Designing a minibinder for a YD repeat-containing protein

The target is a YD repeat-containing protein from Spirosoma endophyticum, possibly a single domain of it: MSDGSYVTYSFDGDNVSRSEEFSVNGKLVATITYQYFPDNRLKRVEETNIGGARKIETAMTFAYDNKENLMQMVDLTKYPETGTYQVEMVTRYTNYDSKKNVSDLWTLYPILPTVTLQVNNAATVTQYIEGPDGAEMLFHTSQYVYQYNAQGYPTSHTHTDPGGTLTATYSYVTAQ

The starting binder is: ERRRRRRFILIIYRSTVDDNGRRRIERTLAYERFGYLVVFIDTIIVERDGDGLRVRTRRRRFVIDLDR

Co-folded model of the target and the binder:
């Protein structure tokens, strides 16, 4: 159930170029801008959040392989101390299969109805933060195992990480 | 340089299953950087949607100024 907050969208052609999030009171909470590669895949998202006492500026960047699958997502924060965006977390997607992705495993907030980040299914998702020596330190790994029907659609997957195992099943209604 | 380093790292996992078969894994990552608390909350939900199942994920992040 919605709490009455809402998001408005502005477009450049078919692509969302900007969105604004409003509280239930109609107060502007966040302004978000979107940048795209020439092939219309999402490249960068920048958010300015003014819902709290201080302005918070964050960003995400997206990189893809030659099969249009998301390989890497980077989360960034702009700190007053540096005046530039600093990397917070890097997420990498590997071991893609050749089957169709039919799930909404990564939904951006706010939802961008025309944006697809993954065409196939990644078996491995790894996340990194800066370690003591300045190099990337792996802190999280998720593994996905998919099963498919004869038509190549997923019938189930198992997601495993340090928090446990989650199994999803996919049911398809046969049209008469 | 040394001010870029994180002062602590906290990772919390929550996994729940309700009587309706709704399953959820929630991961919280939190750390301090440059005097700010940075929090990521990733949620993975599997729920029934009529005649099928839906898997959703959502990432939320918060950056909180610790000077106040």
């Amino acid at each position: 159930m919605s709490d009455g907050s809402y998001v408005t969208y502005s477009f450049d052609g078919d692509n969302v170029s900007r969105s604004e999030e409003f509280s239930v009171n109609g107060k502007l909470v966040a302004t978000i801008t979107y940048q795209y590669f020439p092939d219309n895949r999402l490249k960068r998202v920048e958010e300015t959040n003014i819902g709290g006492a201080r302005k918070i500026e964050t960003a995400m960047t997206f990189a893809y392989d030659n099969k249009e699958n998301l390989m890497q997502m980077v989360d960034l924060t702009k700190y007053p101390e540096t005046g530039t965006y600093q990397v917070e977390m890097v997420t990498r997607y590997t071991n893609y299969d050749s089957k169709k992705n039919v799930s909404d495993l990564w939904t951006l907030y706010p939802i961008l109805p025309t944006v697809t980040l993954q065409v196939n299914n990644a078996a491995t998702v790894t996340q990194y933060i800066e370690g003591p020596d300045g190099a990337e330190m792996l802190f999280h790994t998720s593994q996905y195992v998919y099963q498919y029907n004869a038509q190549g659609y997923p019938t189930s997957h198992t997601h495993t990480d340090p928090g446990g195992t989650l199994t999803a099943t996919y049911s398809y209604v046969t049209a008469q | 340089e040394r001010r870029r380093r994180r002062r602590f790292i906290l990772i919390i996992y929550r996994s729940t299953v309700d009587d309706n078969g709704r399953r959820r894994i929630e991961r919280t990552l939190a750390y301090e950087r440059f005097g700010y608390l940075v929090v990521f909350i990733d949620t993975i939900i599997v729920e029934r949607d009529g005649d099928g199942l839906r898997v959703r994920t959502r990432r939320r992040r918060f950056v909180i100024d610790l000077d106040r």

All structures and changes in binding described here come from computation, not measurement.

What does Ile44→Lys do in the binder's third strand?

Result: It is predicted to strengthen binding. The starting binder has no reliably modelled placement, whereas this one settles with Lys44 against the target's His159 and Leu166. Lysine's long stem and polar tip may suit this mixed surface. This design becomes the baseline for further changes.

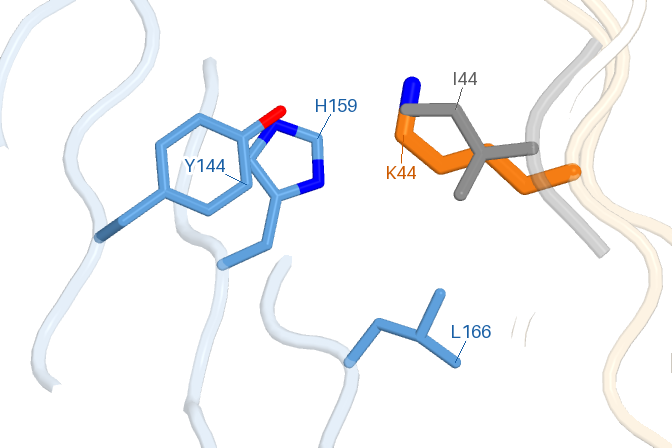
Ile44→Lys near the target's Tyr144, His159 and Leu166, with the old side chain gray, the new one orange and target residues blue. These views use one predicted model apiece and draw its polar contacts as dashes; the text goes by what most predictions agree on, which may be fewer bonds.

How does the binder respond to Ile11→Leu/Arg61→Gln?

Result: The predicted effect is negative, and neither change is kept. In the baseline, first-strand Ile11 rests on the target's Phe139, while fourth-strand Arg61 forms a salt bridge with target Asp75 and hydrogen bonds to the backbone of Ala59 and Leu76. The variant's placement is uncertain. Glutamine cannot form that salt bridge, though either change could be responsible.

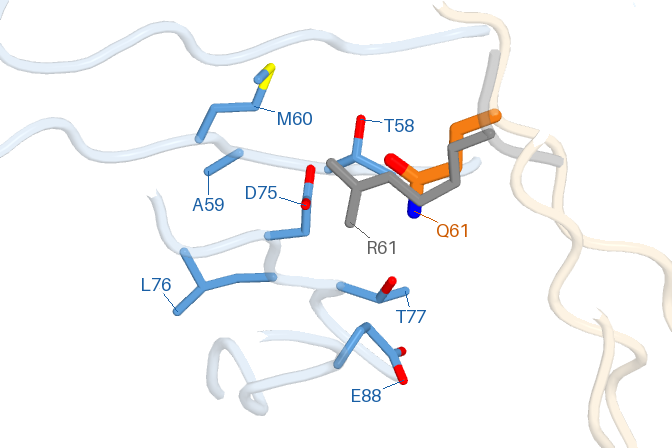
Arg61→Gln near the target's Thr58, Ala59, Asp75 and Leu76.

What about Arg61→Asn alone?

Result: This is expected to be a weaker binder, and it has no dependable pose. Short, neutral asparagine probably cannot replace arginine's reach and charge at the target's Asp75. Arg61 stays.

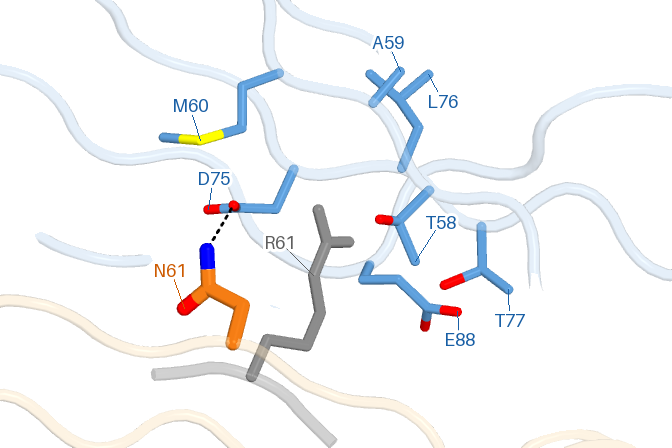
Arg61→Asn near the target's Thr58, Ala59, Asp75 and Leu76.

What follows from Phe40→Trp in the third strand?

Result: Predicted binding strengthens greatly, and Trp40 joins the baseline. Both rings lie against the target's Asp75, Glu88 and Met89, so the larger indole may simply cover that patch more fully. Elsewhere, binder Ile9 gains contact with target Met137, and binder Ile25 with Gly163 and Gly164, although some contacts lapse, including that of binder Arg33 with target Tyr79.

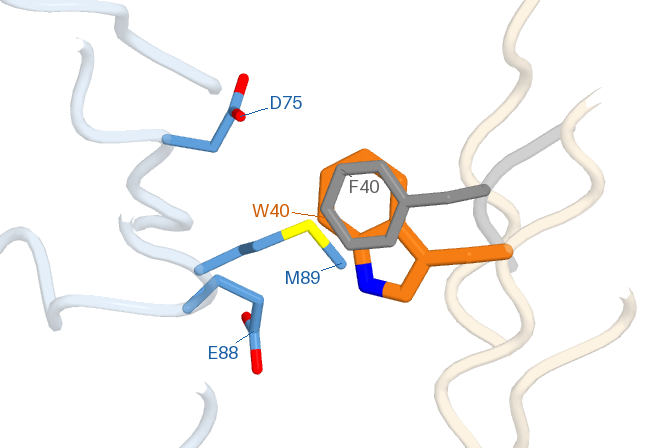
Phe40→Trp beside the target's Asp75, Glu88 and Met89.

How does Tyr13→Trp fare in the first strand?

Result: It is predicted to weaken binding sharply and is set aside. Tyr13 hydrogen bonds to the target's His140 and nestles against Pro162 and Gly163. Tryptophan is bulkier and lacks the hydroxyl, which may be why the variant finds no convincing placement.

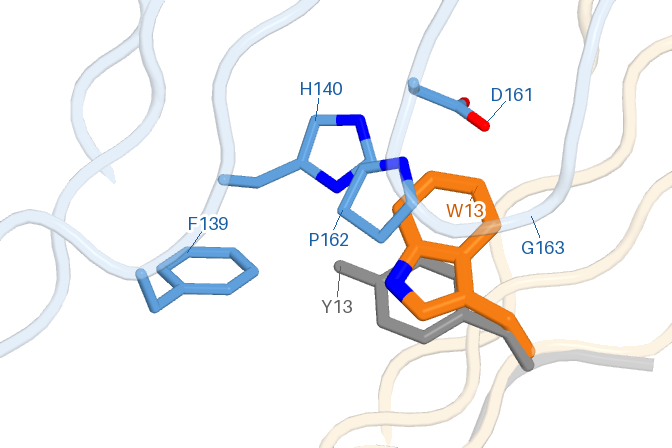
Tyr13→Trp, overlaid on the baseline's pose, near the target's His140, Pro162 and Gly163.

What comes of Ser15→Asn/Val38→Ile?

Result: A stronger binder is expected, and both changes are carried forward. First-strand Ser15 only grazes the target's Gly163, whereas the longer Asn15 hydrogen bonds to its backbone. Third-strand Ile38 retains valine's contact with target Glu88 and also reaches Tyr79. Either extension could account for the gain.

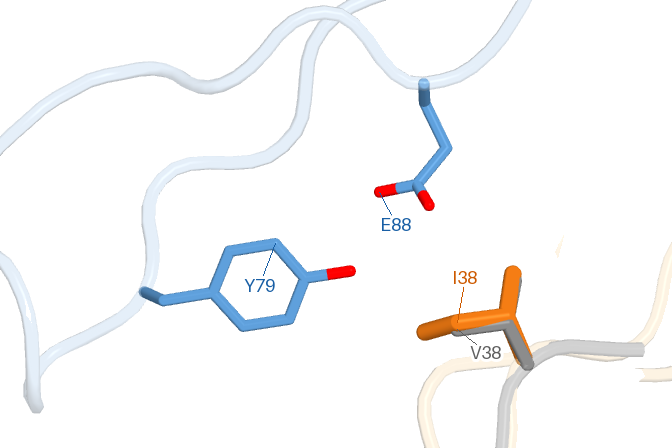
Val38→Ile beside the target's Tyr79 and Glu88.

What is the effect of Trp40→Phe/Asp67→Arg?

Result: The predicted effect is strongly negative, so the baseline stands. Phe40 touches the same target residues as tryptophan, but undoing the earlier gain is a likely cost. Loop residue Asp67 has no lasting target contact; Arg67 forms a salt bridge with target Glu81 but also approaches the like-charged Arg54. Binder Asn15 loses its hydrogen bond as well.

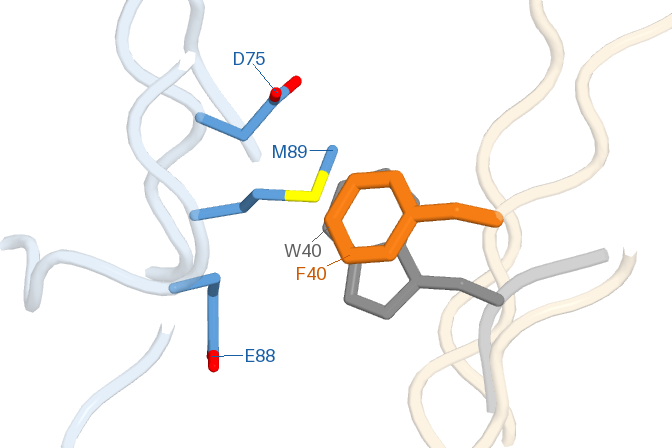
Trp40→Phe beside the target's Asp75, Glu88 and Met89.

What does Arg3→Ala do in the N-terminal loop?

Result: Predicted binding is essentially unchanged. Neither side chain engages the target consistently, so this charge appears dispensable. The baseline retains Arg3.

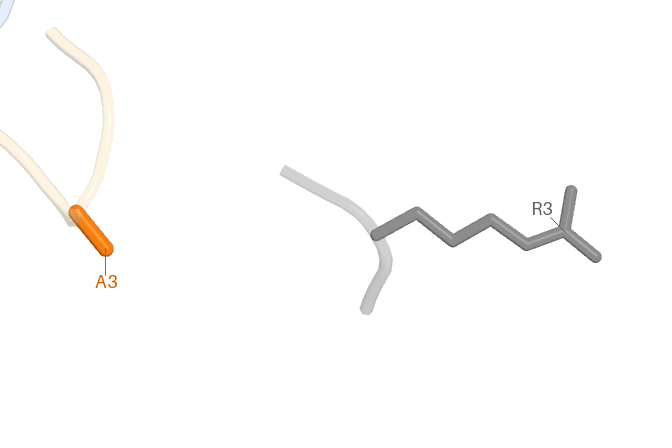
Arg3→Ala, with the earlier binder overlaid on the new pose and no target residue near enough to draw.

How does Glu1→Pro/Ile25→Gln compare with the baseline?

Result: The predicted effect is neutral, and the pair is not adopted. Binder position 1 makes no persistent contact either way. In the second strand, Ile25 lies against the target's Gly163, Gly164 and Leu166. Gln25 keeps the Leu166 contact and hydrogen bonds to the Gly163 backbone, perhaps an even exchange of packing for polar bonding.

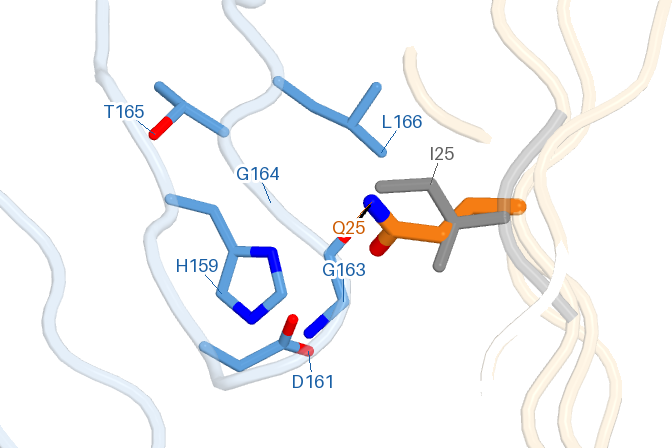
Ile25→Gln near the target's Gly163, Gly164 and Leu166.

What happens with Arg68→Glu at the C-terminus?

Result: Binding is expected to stay much the same. Neither residue holds on to the target, which probably explains why reversing the charge matters so little. Arg68 remains.

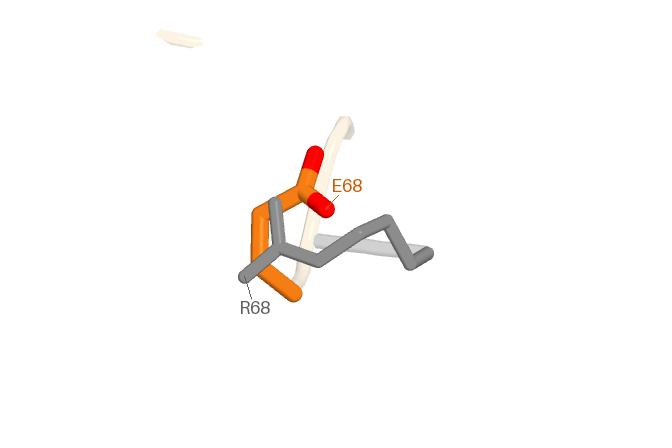
Arg68→Glu, with the earlier binder overlaid on the new pose and no target residue within drawing range.

And Arg5→His in the N-terminal loop?

Result: No real change in binding is predicted, and the baseline keeps Arg5. Neither residue has a stable target partner in these models. Binder Tyr36 loses its hydrogen bond to target Glu81 without evident cost.

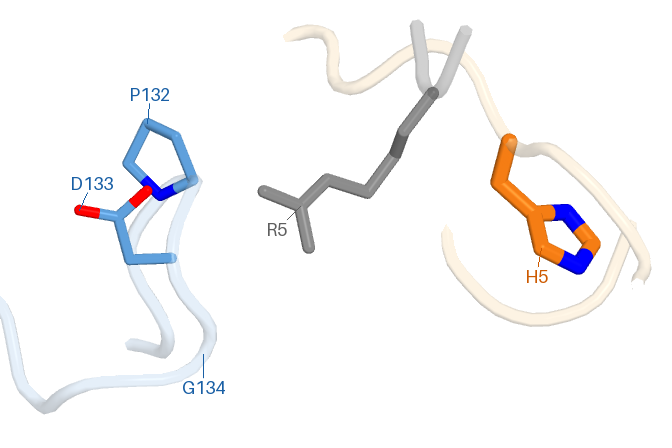
Arg5→His near the target's Pro132, Asp133 and Gly134.

Where does Arg33→Ala/Trp40→Tyr lead?

Result: A much weaker binder is expected, with no trustworthy pose, and the pair is dropped. Second-strand Arg33 forms salt bridges with the target's Glu88 and Glu130 and a hydrogen bond to the Val87 backbone, which alanine's side chain cannot supply. Tyrosine also shrinks the ring at binder position 40. Both losses may contribute.

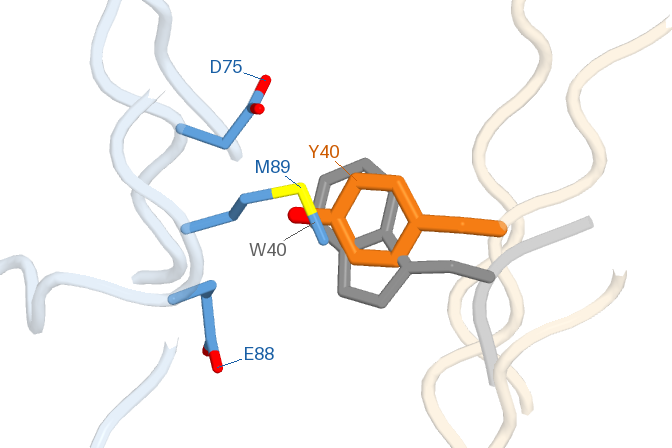
Trp40→Tyr beside the target's Asp75, Glu88 and Met89.

How does the binder take Tyr13→Leu/Leu53→Met?

Result: Predicted binding weakens greatly, the placement becomes uncertain, and neither change stays. Leucine lacks the ring and hydroxyl that Tyr13 presents to the target's His140. Fourth-strand Leu53 bonds to target Thr169 through its backbone, as methionine also could. That makes position 13 the likelier cause, though it is not isolated here.

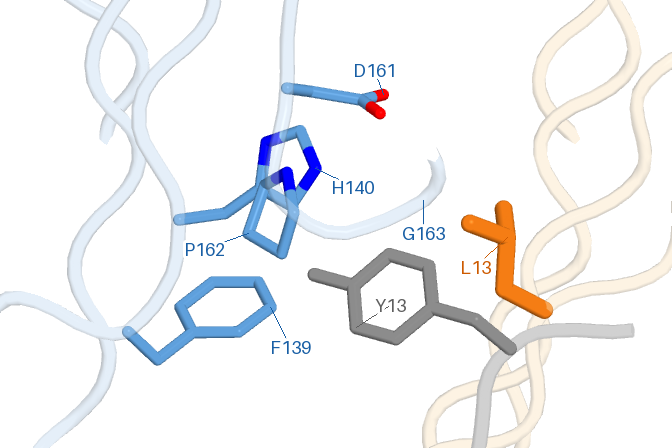
Tyr13→Leu near the target's His140, Pro162 and Gly163.

What does Tyr36→Glu/Asp49→Asn do in the third strand?

Result: The pair is predicted to weaken binding severely and is discarded. Tyr36 lies along the target's Tyr79, Pro80 and Glu81, hydrogen bonding to Glu81, while binder Asp49 just brushes target Ser171. The variant cannot be placed reliably. Glu36 removes an aromatic face and could put a negative charge beside Glu81, a plausible but unproven explanation.

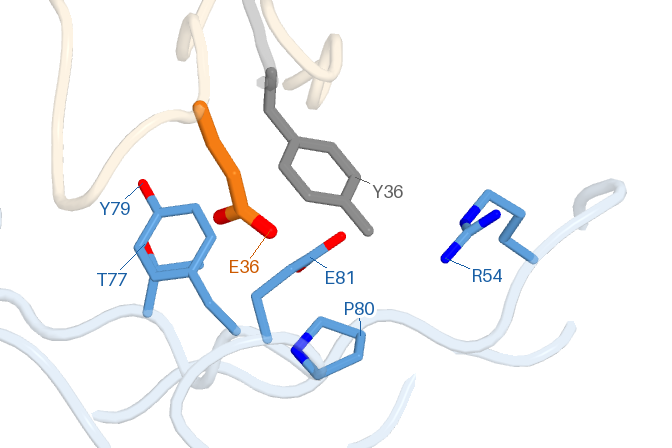
Tyr36→Glu, overlaid on the baseline's pose, near the target's Tyr79, Pro80 and Glu81.

What about Tyr36→Asn/Val55→Gly?

Result: The predicted effect is heavily negative, leaving the baseline in place. Asn36 hydrogen bonds to the target's Arg54 and Glu81 and still touches Tyr79, but loses Pro80. In the fourth strand, Gly55 gives up valine's packing against target Leu166 and Ala168 and only skims Trp106. Glycine may also loosen the strand. The two costs cannot be separated.

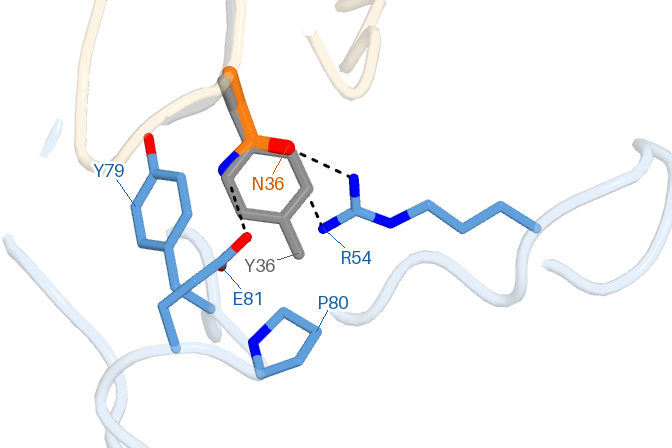
Tyr36→Asn near the target's Arg54, Tyr79, Pro80 and Glu81.

What does Tyr31→Phe do in the second strand?

Result: This is expected to be a far weaker binder, and no clear pose emerges. Tyr31 sits against the target's Glu88 and Ile129 and hydrogen bonds to Glu88. Phenylalanine differs only in lacking the hydroxyl, so that bond appears important. Tyr31 stays.

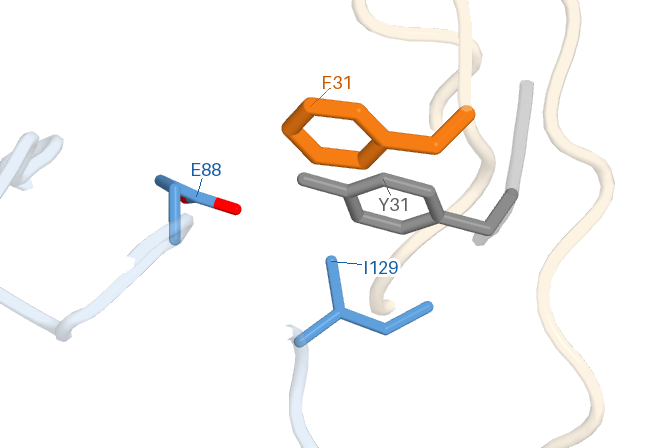
Tyr31→Phe beside the target's Glu88 and Ile129.

How does Ile25→Gln/Leu53→Asp fare?

Result: It is predicted to strengthen binding, and both changes enter the baseline. Asp53 preserves the backbone pairing with target Thr169, adds side-chain hydrogen bonding to it and touches Ala168. Gln25 keeps only isoleucine's contact with target Leu166. Binder Lys44 now hydrogen bonds to target His157 and His159. The earlier neutral design containing Gln25 points toward Asp53, although aspartate is not tested alone.

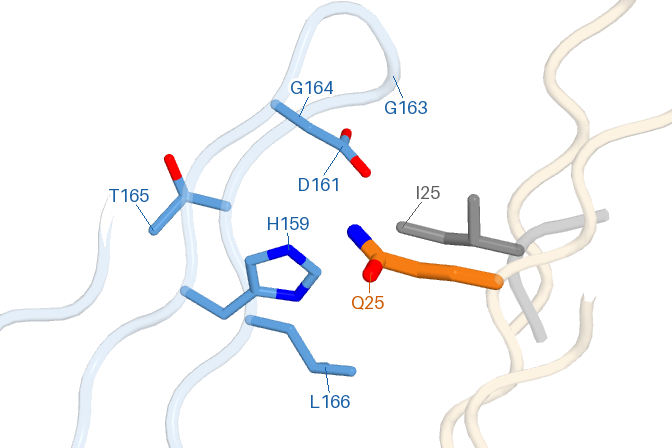
Ile25→Gln near the target's His159, Gly163, Gly164 and Leu166.

What comes of Arg6→Pro/Asp42→Phe?

Result: The predicted effect is positive, and both are kept. Third-strand Asp42 scarcely reaches the target's Gln127, whereas Phe42 lies against both Gln127 and Met89, whose nonpolar side chain should suit a ring. In the loop, Pro6 meets target Glu130, where Arg6 has no regular contact. Neighboring binder Arg5 gains a salt bridge with Glu130, perhaps because proline steadies the loop. Some packing elsewhere is lost, and the credit could belong to either change.

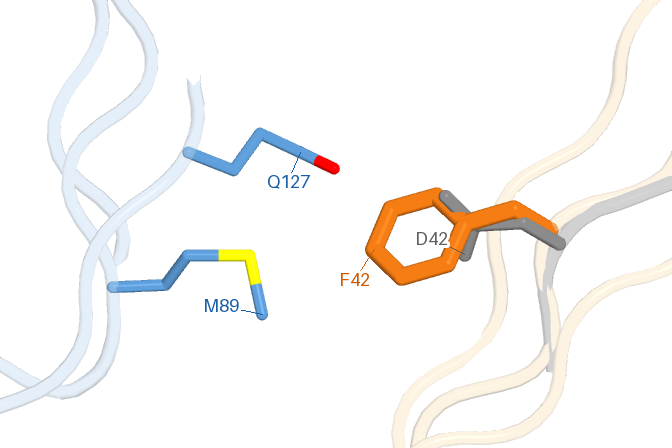
Asp42→Phe beside the target's Met89 and Gln127.

This last design is the best overall, with a confidently modelled interface and far stronger predicted binding than the start. It carries Arg6→Pro/Ser15→Asn/Ile25→Gln/Val38→Ile/Phe40→Trp/Asp42→Phe/Ile44→Lys/Leu53→Asp.

Its sequence is: ERRRRPRFILIIYRNTVDDNGRRRQERTLAYERFGYLIVWIFTKIVERDGDGDRVRTRRRRFVIDLDR

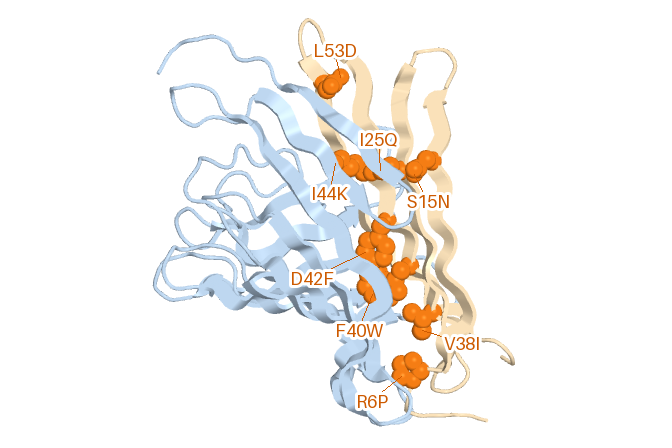
The final complex, with the target pale blue, the binder pale orange and side chains that differ from the start shown as orange spheres.

What does this target want from a binder?

The predictions favor strands that combine broad aromatic packing with well-placed polar groups. Single changes give the clearest support to binder Trp40 over the target's Asp75, Glu88 and Met89, Tyr31 with its hydroxyl at Glu88, and Tyr13 at His140. They also favor long, positive side chains: binder Arg61 at target Asp75, and Lys44 by His157 and His159.

Paired changes give less certain support to binder Arg33 against the target's acidic Glu88 and Glu130, Tyr36 and Ile38 by Tyr79, Phe42 by Met89, and Val55 near Leu166. The same goes for the hydrogen-bonding Asn15 and Asp53, at target Gly163 and Thr169, and for Pro6 by Glu130.

The predictions argue against smaller rings at binder position 40, removing the hydroxyl at 31, replacing Tyr13 and putting short neutral residues at 61. Designs that strip side-chain bulk from 33, 36 or 55 also fare poorly, while changes at terminal positions without steady target contacts make little predicted difference.